# Side-chain changes in a minibinder against a flavin reductase like protein

The target was the flavin reductase like domain-containing protein from Pantoea cypripedii.

Target sequence: MATPGIADTSPDISPQQWRAGMAQFASGVTVITTLDSQGMPTGTTVSAFCSLSLNPMLLLVSLDKRSNTLSSLLTQGVFAVNILSQPQQSVAFQCGSRDKGKFSQIPHTMSRYGLPLIDGCIAHIECKVHQSIEGGDHNIIIGEPLSLVSYPDVSPMIYHQGRFI

Starting binder sequence: GNIEDLLEEDFSEQDREAVKELKGLELELDEEIFDEEDNILRLTLKNRQIIDFLFYEGGAWLYYMDFGQLWAFDISEKLALKIAKFIQAQQ

The predicted pose of the binder on its target:
């Protein structure tokens, strides 16, 4: 029986354990939208979204550093959270792609803040960027809300264990 | 082999982006399941990354969630089958 020692017997979390553990957490799915440097809609599909604070009102999203939407979001200083509805799998896939023309095929409305709001969502939250924090291979974007519209009778898209439910 | 060797001159920009992104993944296969009802081929890698192929007429969505970020590629059926076979050979 090994004597407990920090260096010799410390349990490691393998990448396999990490992925499997994170997959246990069910979530909604969002598309984060903003404008690119040419003023055209851009967006990316993420599940890493949650409320953060009531006083002041804040939310957060976590964006992969490889995302073109992250760079656009930081330049624009404003973004929208489009919380997807159950039938919007095609939207989720299109916004998970790097297709430059994807928003020509995605029904949306441009808001008063100049942001793309995807049609058919369960909620839209428009934010200004409050803070951006590096978190390894992602940035945590803290957003201060400018507007919120929800559609409570519309069923959400759910992601769990690699499936869209 | 090298996954980039699957590319041919006639493949699309999205086909090429899919291969570029997959090159950065450890592609050792652990388990595969084909869901006939939804037409999804699910490949679970030994590092527990899941890569799905949703087949439709003439093409496929190759997609995976990686720490809260969805990556998705609308690729040709030809490339989807070549990628799946490549990964299947990595057991």
């Amino acid at each position: 029986m090994a004597t407990p020692g920090i260096a010799d017997t410390s349990p490691d979390i393998s990448p396999q354990q990490w992925r499997a553990g994170m997959a246990q957490f069910a979530s909604g799915v969002t598309v984060i939208t903003t404008l690119d440097s040419q003023g055209m809609p851009t967006g990316t599909t993420v599940s890493a979204f949650c409320s953060l604070s009531l006083n002041p009102m804040l939310l957060l999203v976590s964006l992969d550093k490889r995302s073109n939407t992250l760079s656009s979001l930081l330049t624009q200083g404003v973004f929208a959270v489009n919380i997807l509805s159950q039938p919007q799998q095609s939207v989720a896939f299109q916004c998970g792609s790097r297709d430059k023309g994807k928003f020509s095929q995605i029904p949306h409305t441009m808001s008063r803040y100049g942001l793309p709001l995807i049609d058919g969502c369960i909620a839209h939250i428009e934010c200004k960027v409050h803070q951006s924090i590096e978190g390894g291979d992602h940035n945590i974007i803290i957003g201060e809300p400018l507007s919120l519209v929800s559609y409570p009778d519309v069923s959400p898209m759910i992601y769990h264990q690699g499936r869209f439910i | 082999g090298n996954i980039e060797d699957l590319l041919e001159e006639d493949f699309s920009e999205q086909d090429r982006e899919a291969v570029k992104e997959l090159k950065g993944l450890e592609l050792e296969l652990d388990e595969e399941i084909f869901d006939e009802e939804d037409n999804i081929l699910r490949l679970t890698l030994k590092n527990r990354q899941i890569i799905d192929f949703l087949f439709y007429e003439g093409g496929a969505w190759l997609y995976y969630m990686d720490f809260g970020q969805l990556w998705a590629f609308d690729i040709s059926e030809k490339l989807a089958l070549k990628i799946a076979k490549f990964i299947q050979a990595q057991q």

All structures, gains, losses and neutral effects described here were computed, not measured.

## Round 1: K46R

K46R replaced a binder loop lysine that only grazed target Q16. With this change introduced, predicted affinity held steady, and the starting design was kept. Arginine made the same marginal contact, so the exchange probably mattered little to the interface.

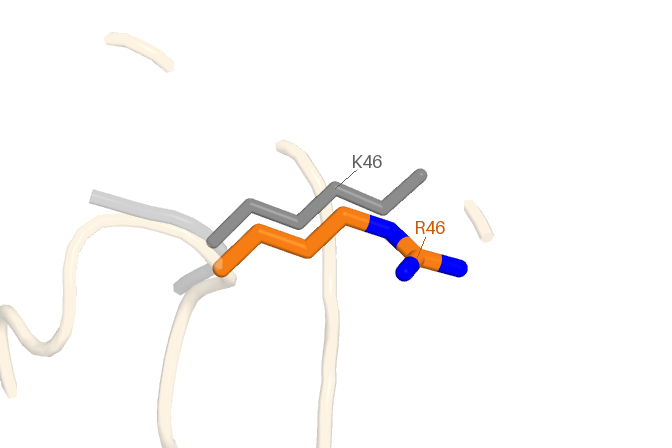
K46R is shown with the old side chain gray and the new one orange, and no target residue (blue in other close-ups) is near enough to be drawn. Only one of the repeated predictions is pictured each time, with dashes for its possible hydrogen bonds; the text counts only contacts that most of the models share.

## Round 2: R42Y

Binder R42, on strand 2, hydrogen-bonded to the backbone of target Q161 and G162 and lay against G162 and R163. R42Y was a predicted improvement on the best design so far and was carried forward.

Tyrosine gave up the hydrogen bonds but still rested on target R163, suggesting that relief of repulsion between the two arginines outweighed their loss. New packing by binder R48, I50 and M65 may also have helped.

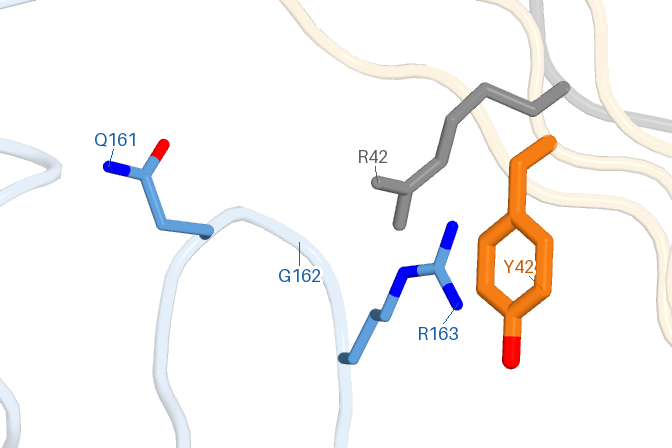
R42Y is shown with target Q161, G162 and R163.

## Round 3: Q49L+F67E

Binder Q49, on strand 3, touched and hydrogen-bonded to target R19. The binder's loop residue F67 lay against target W18 and R19, its backbone bonded to H138. The Q49L+F67E variant was predicted to bind better, and both changes were kept.

L49 still leaned on target R19, while E67 hydrogen-bonded to target W18 and retained the backbone bond. Binder D66 lost its salt bridge to target R66. Leucine may have suited the hydrocarbon stem of the arginine, but neither change was tested alone.

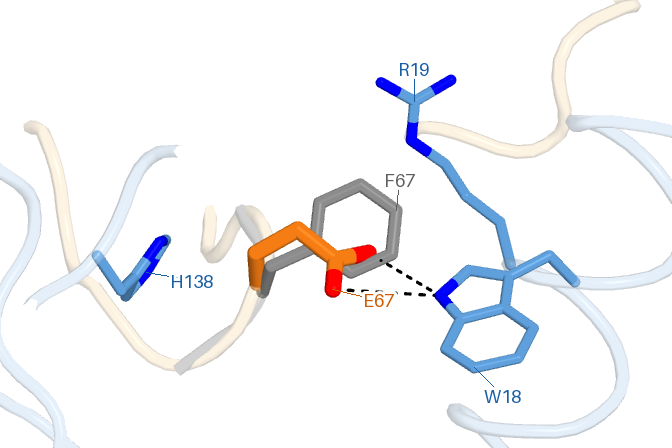
F67E is shown with target W18, R19 and H138.

## Round 4: Y42I+L70Y

Binder Y42 rested on target R163. Binder L70, on strand 5, paired its backbone with target T45 and nestled among T45, A92 and F93. With Y42I+L70Y introduced, predicted affinity fell sharply, and both changes were dropped.

The binder could no longer be placed reliably on the target, leaving no contacts to interpret. Tyrosine may have been too large or polar for the leucine's site, though I42 could also have contributed.

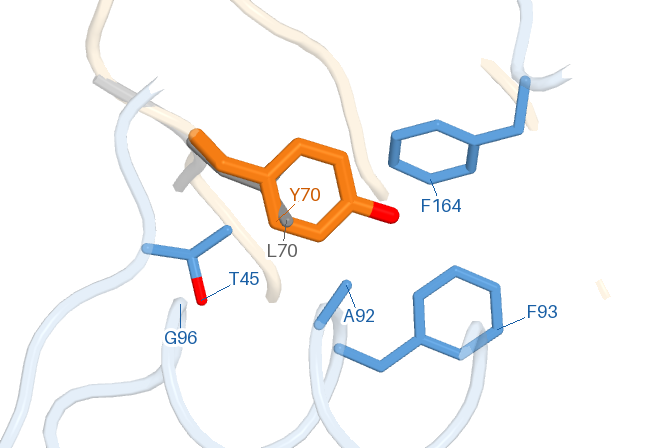
L70Y is shown with target T45, A92, F93, G96 and F164.

## Round 5: E67S+Q69L

The side chain of binder E67 hydrogen-bonded to target W18. Binder Q69, on strand 5, bonded to target T44 and the T45 backbone while touching D64. E67S+Q69L was a large predicted setback from the best design so far and was discarded.

S67 kept only its backbone bond to target H138, and L69 only its contact with target D64. Leucine's side chain cannot form hydrogen bonds, so it probably left the glutamine's polar partners unsatisfied.

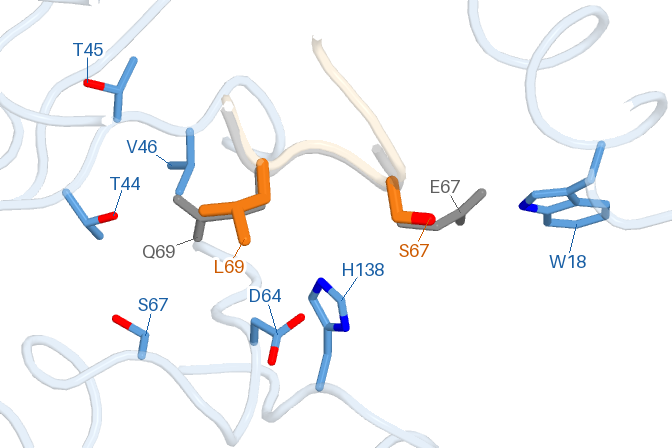
E67S+Q69L is shown with target W18, T44, T45, V46, D64, S67 and H138.

## Round 6: Q14H+M65L

Binder Q14, in helix 1, brushed target S97 and D99, while binder M65, on strand 4, sat against target S47 and Y159. The Q14H+M65L variant was expected to bind about as well as the best design so far and was not adopted.

H14 remained peripheral and L65 kept the methionine's partners, suggesting that a similarly sized hydrophobic group could serve there.

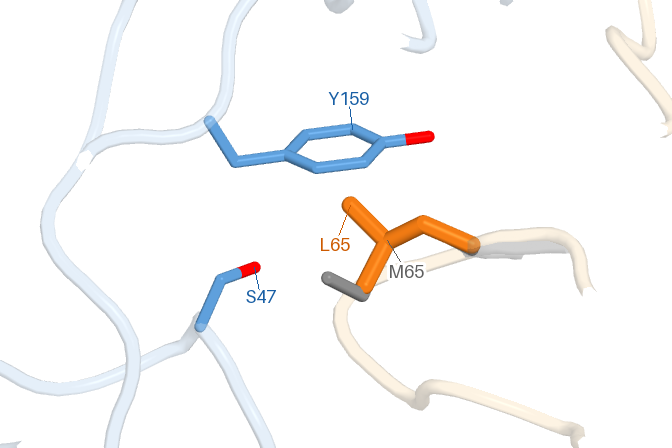
M65L is shown with target S47 and Y159.

## Round 7: L49E+W61F

Binder L49 leaned on target R19, and binder W61, on strand 4, covered target F93 and Q94. With L49E+W61F introduced, computed affinity dropped steeply, and neither change was kept.

E49 formed a salt bridge with target R19 and a hydrogen bond with Q16, and F61 retained the tryptophan's partners, so these contacts did not explain the loss. Possible costs included stripping water from the glutamate, the smaller ring, and binder D74 newly approaching the like charge of target D99.

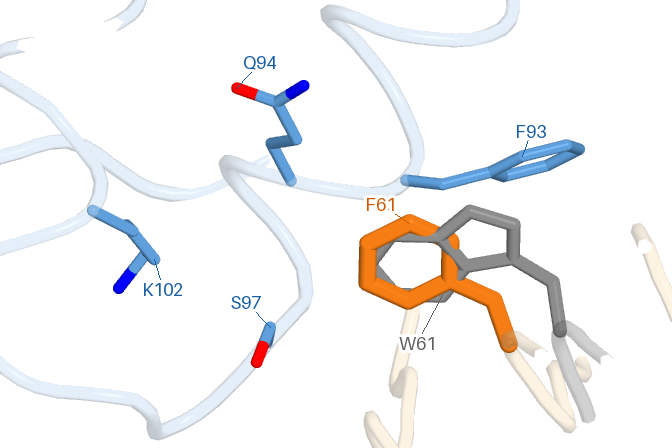
W61F is shown with target F93, Q94, S97 and K102.

## Round 8: E67D+Q69E

Binder E67 and Q69 supplied hydrogen bonds to target W18, H138, T44 and T45. E67D+Q69E was a predicted regression from the best design so far and was set aside.

D67 lost the bond to target W18 and sat near target D137. E69 kept the bond to target T44 and gained a salt bridge to R98, but lost the T45 bond and lay beside D64. Placing acids next to acids probably cost more than the salt bridge returned.

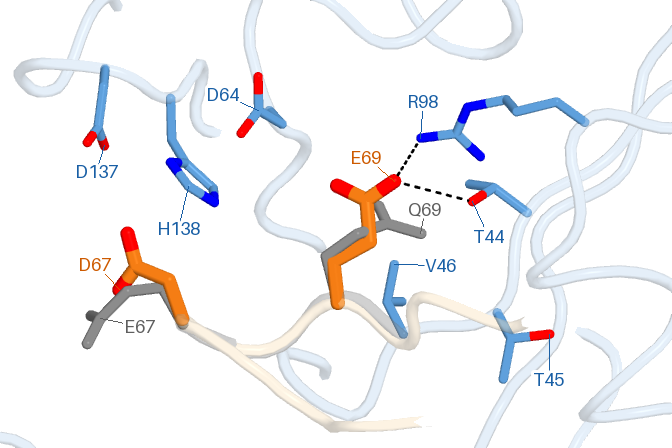
E67D+Q69E is shown with target T44, T45, V46, D64, R98, D137 and H138.

## Round 9: R48G+D52S

On binder strand 3, R48 lay against target Q16, and D52 scarcely reached target G162. The R48G+D52S variant was predicted to bind more tightly, and both changes were carried forward.

G48 only skimmed target Q16 and R19, S52 had no lasting contact, and binder I50 left target Q161 and G162. However, binder N47 gained a backbone-to-backbone hydrogen bond with target Q16. Glycine's flexibility may have allowed this, although the two changes were not separated.

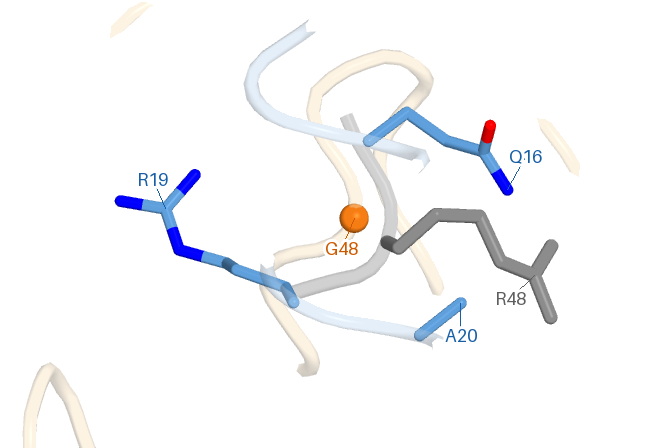
R48G is shown with target Q16, R19 and A20.

## Round 10: Q69Y+A72N

Binder Q69 hydrogen-bonded to target T44 and T45. Further along strand 5, A72 fitted against target F93 and G96, pairing backbones with the latter. With Q69Y+A72N introduced, modelled affinity fell markedly, and the pair was rejected.

Y69 bonded to target T44 and S67 and packed widely, but lacked the T45 bond. N72 added a bond to the target F93 backbone. The extra bulk may have unsettled the fit, since binder L70 lost target A92 and binder E21 lost its salt bridge to target R98.

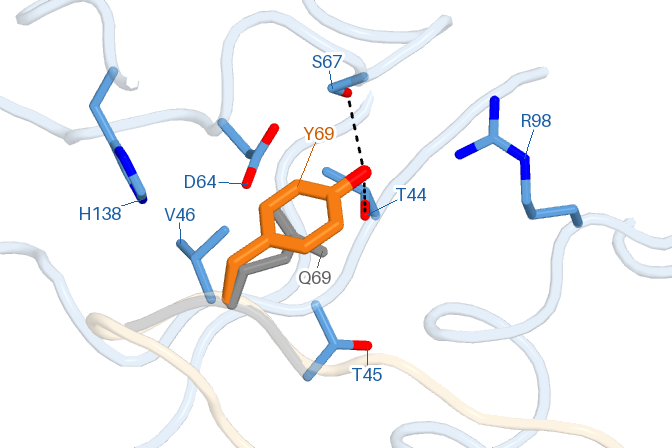
Q69Y is shown with target T44, T45, V46, D64, S67, R98 and H138.

## Round 11: L54E

Binder L54, on strand 3, touched target F93. L54E brought no clear predicted difference from the best design so far, and leucine stayed. Glutamate exchanged that packing for a hydrogen bond to target Q89, apparently an even trade.

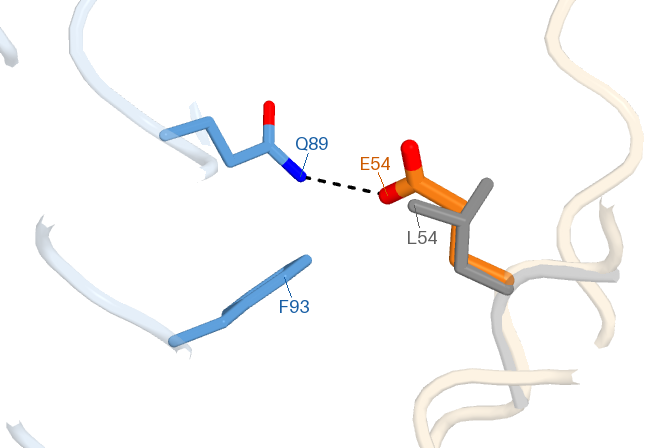
L54E is shown with target Q89 and F93.

## Round 12: A72L+D74S

Binder A72 sat against target F93 and G96, whereas D74, on the same strand, had no consistent partner. The A72L+D74S variant was expected to bind far less well and was dropped.

L72 kept the alanine's contacts and reached target S97, while S74 stayed unengaged. Binder Q69 switched its backbone partner from target T45 to D64, and binder Y63 lost target F164. The larger leucine may have pushed the sheet out of position.

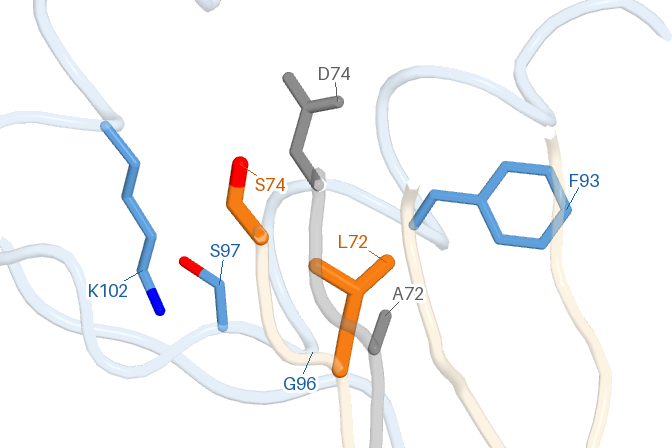
A72L+D74S is shown with target F93, G96, S97 and K102.

## Round 13: Y42R+L49Q

Y42R+L49Q restored the starting residues where binder Y42 and L49 had rested on target R163 and R19, respectively. Predicted affinity fell, so tyrosine and leucine were retained.

R42 again put a positive charge beside target R163, consistent with the repulsion inferred in round 2. Q49 hardly reached target R19, and binder D66 moved its salt bridge from target R19 to R66.

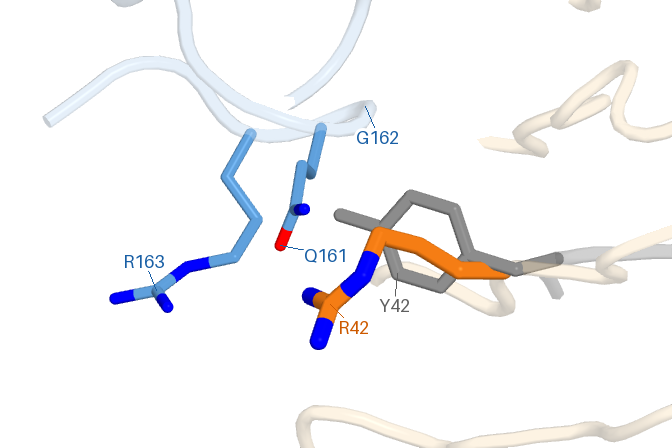
Y42R is shown with target Q161, G162 and R163.

## Round 14: E67F+L70H

Binder E67 hydrogen-bonded to target W18, and binder L70 lay among target T45, A92 and F93. E67F+L70H was a computed step back from the best design so far and was not kept.

F67 regained its packing against target W18 and R19. H70 preserved the backbone pairing but left target A92 and F93 for V29, V46 and Y159, hydrogen-bonding to S47. Losing the leucine's hydrophobic fit was a plausible cause, though F67 may have shared responsibility.

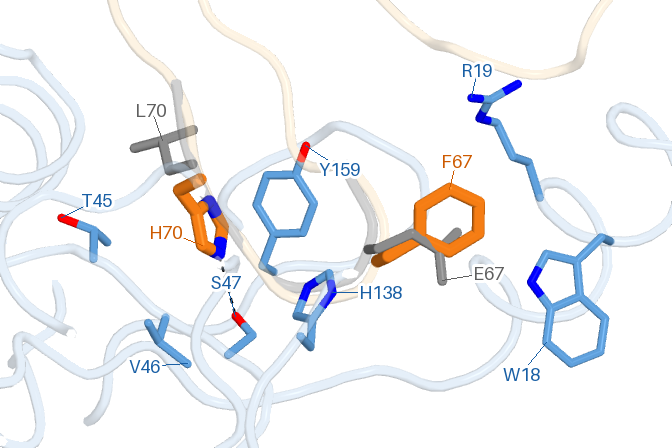
E67F+L70H is shown with target W18, R19, T45, V46, S47, H138 and Y159.

## Round 15: E67H

Binder E67 bonded to target W18 through its side chain and to H138 through its backbone. The E67H variant was predicted to bind about equally well, and glutamate stayed.

Histidine kept only the backbone bond, and binder E21 lost its salt bridge to target R98. Neither that bridge nor the W18 bond therefore seemed essential.

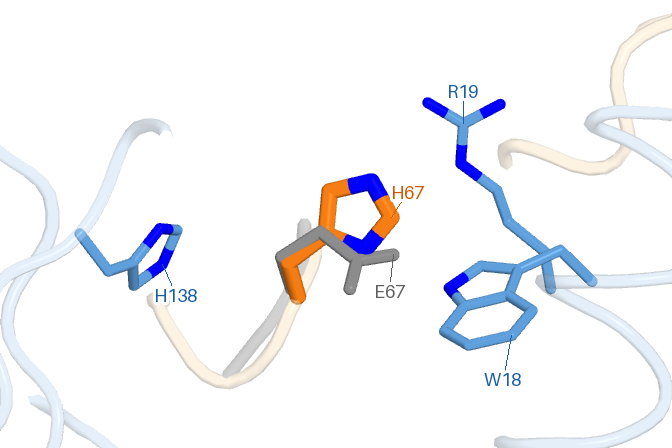
E67H is shown with target W18, R19 and H138.

## What the predictions favored

The best design overall carried R42Y+R48G+Q49L+D52S+F67E. It was predicted to bind far better than the start, with a confidently modelled interface.

Final binder sequence: GNIEDLLEEDFSEQDREAVKELKGLELELDEEIFDEEDNILYLTLKNGLIISFLFYEGGAWLYYMDEGQLWAFDISEKLALKIAKFIQAQQ

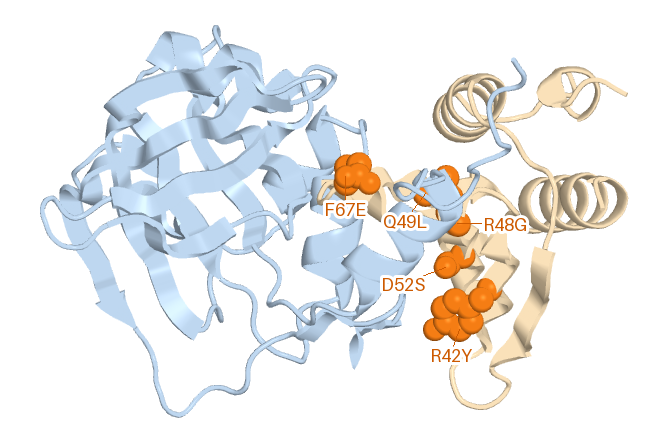
The final complex is shown with the target pale blue, the binder pale orange and the side chains that differ from the start as orange spheres.

The modelled interface centered on binder G68, L70 and A72 pairing backbones with target S47, T45 and G96, while binder W61 and Y63 covered target F93. The predictions favored a neutral hydrogen-bonding glutamine at binder position 69, leucine at 70 and a small alanine at 72. Every variant that altered these fared worse, although each carried two changes.

Beside target R163, they favored tyrosine over arginine at binder position 42. Near target R19, which formed a salt bridge with binder D66, paired changes supported binder L49 and G48. Binder positions 46, 54 and 65 tolerated the alternatives tried, and 67 accepted glutamate or histidine. The predictions argued against like charges facing each other, against L49E together with W61F, and against added bulk along strand 5, even when it brought new contacts.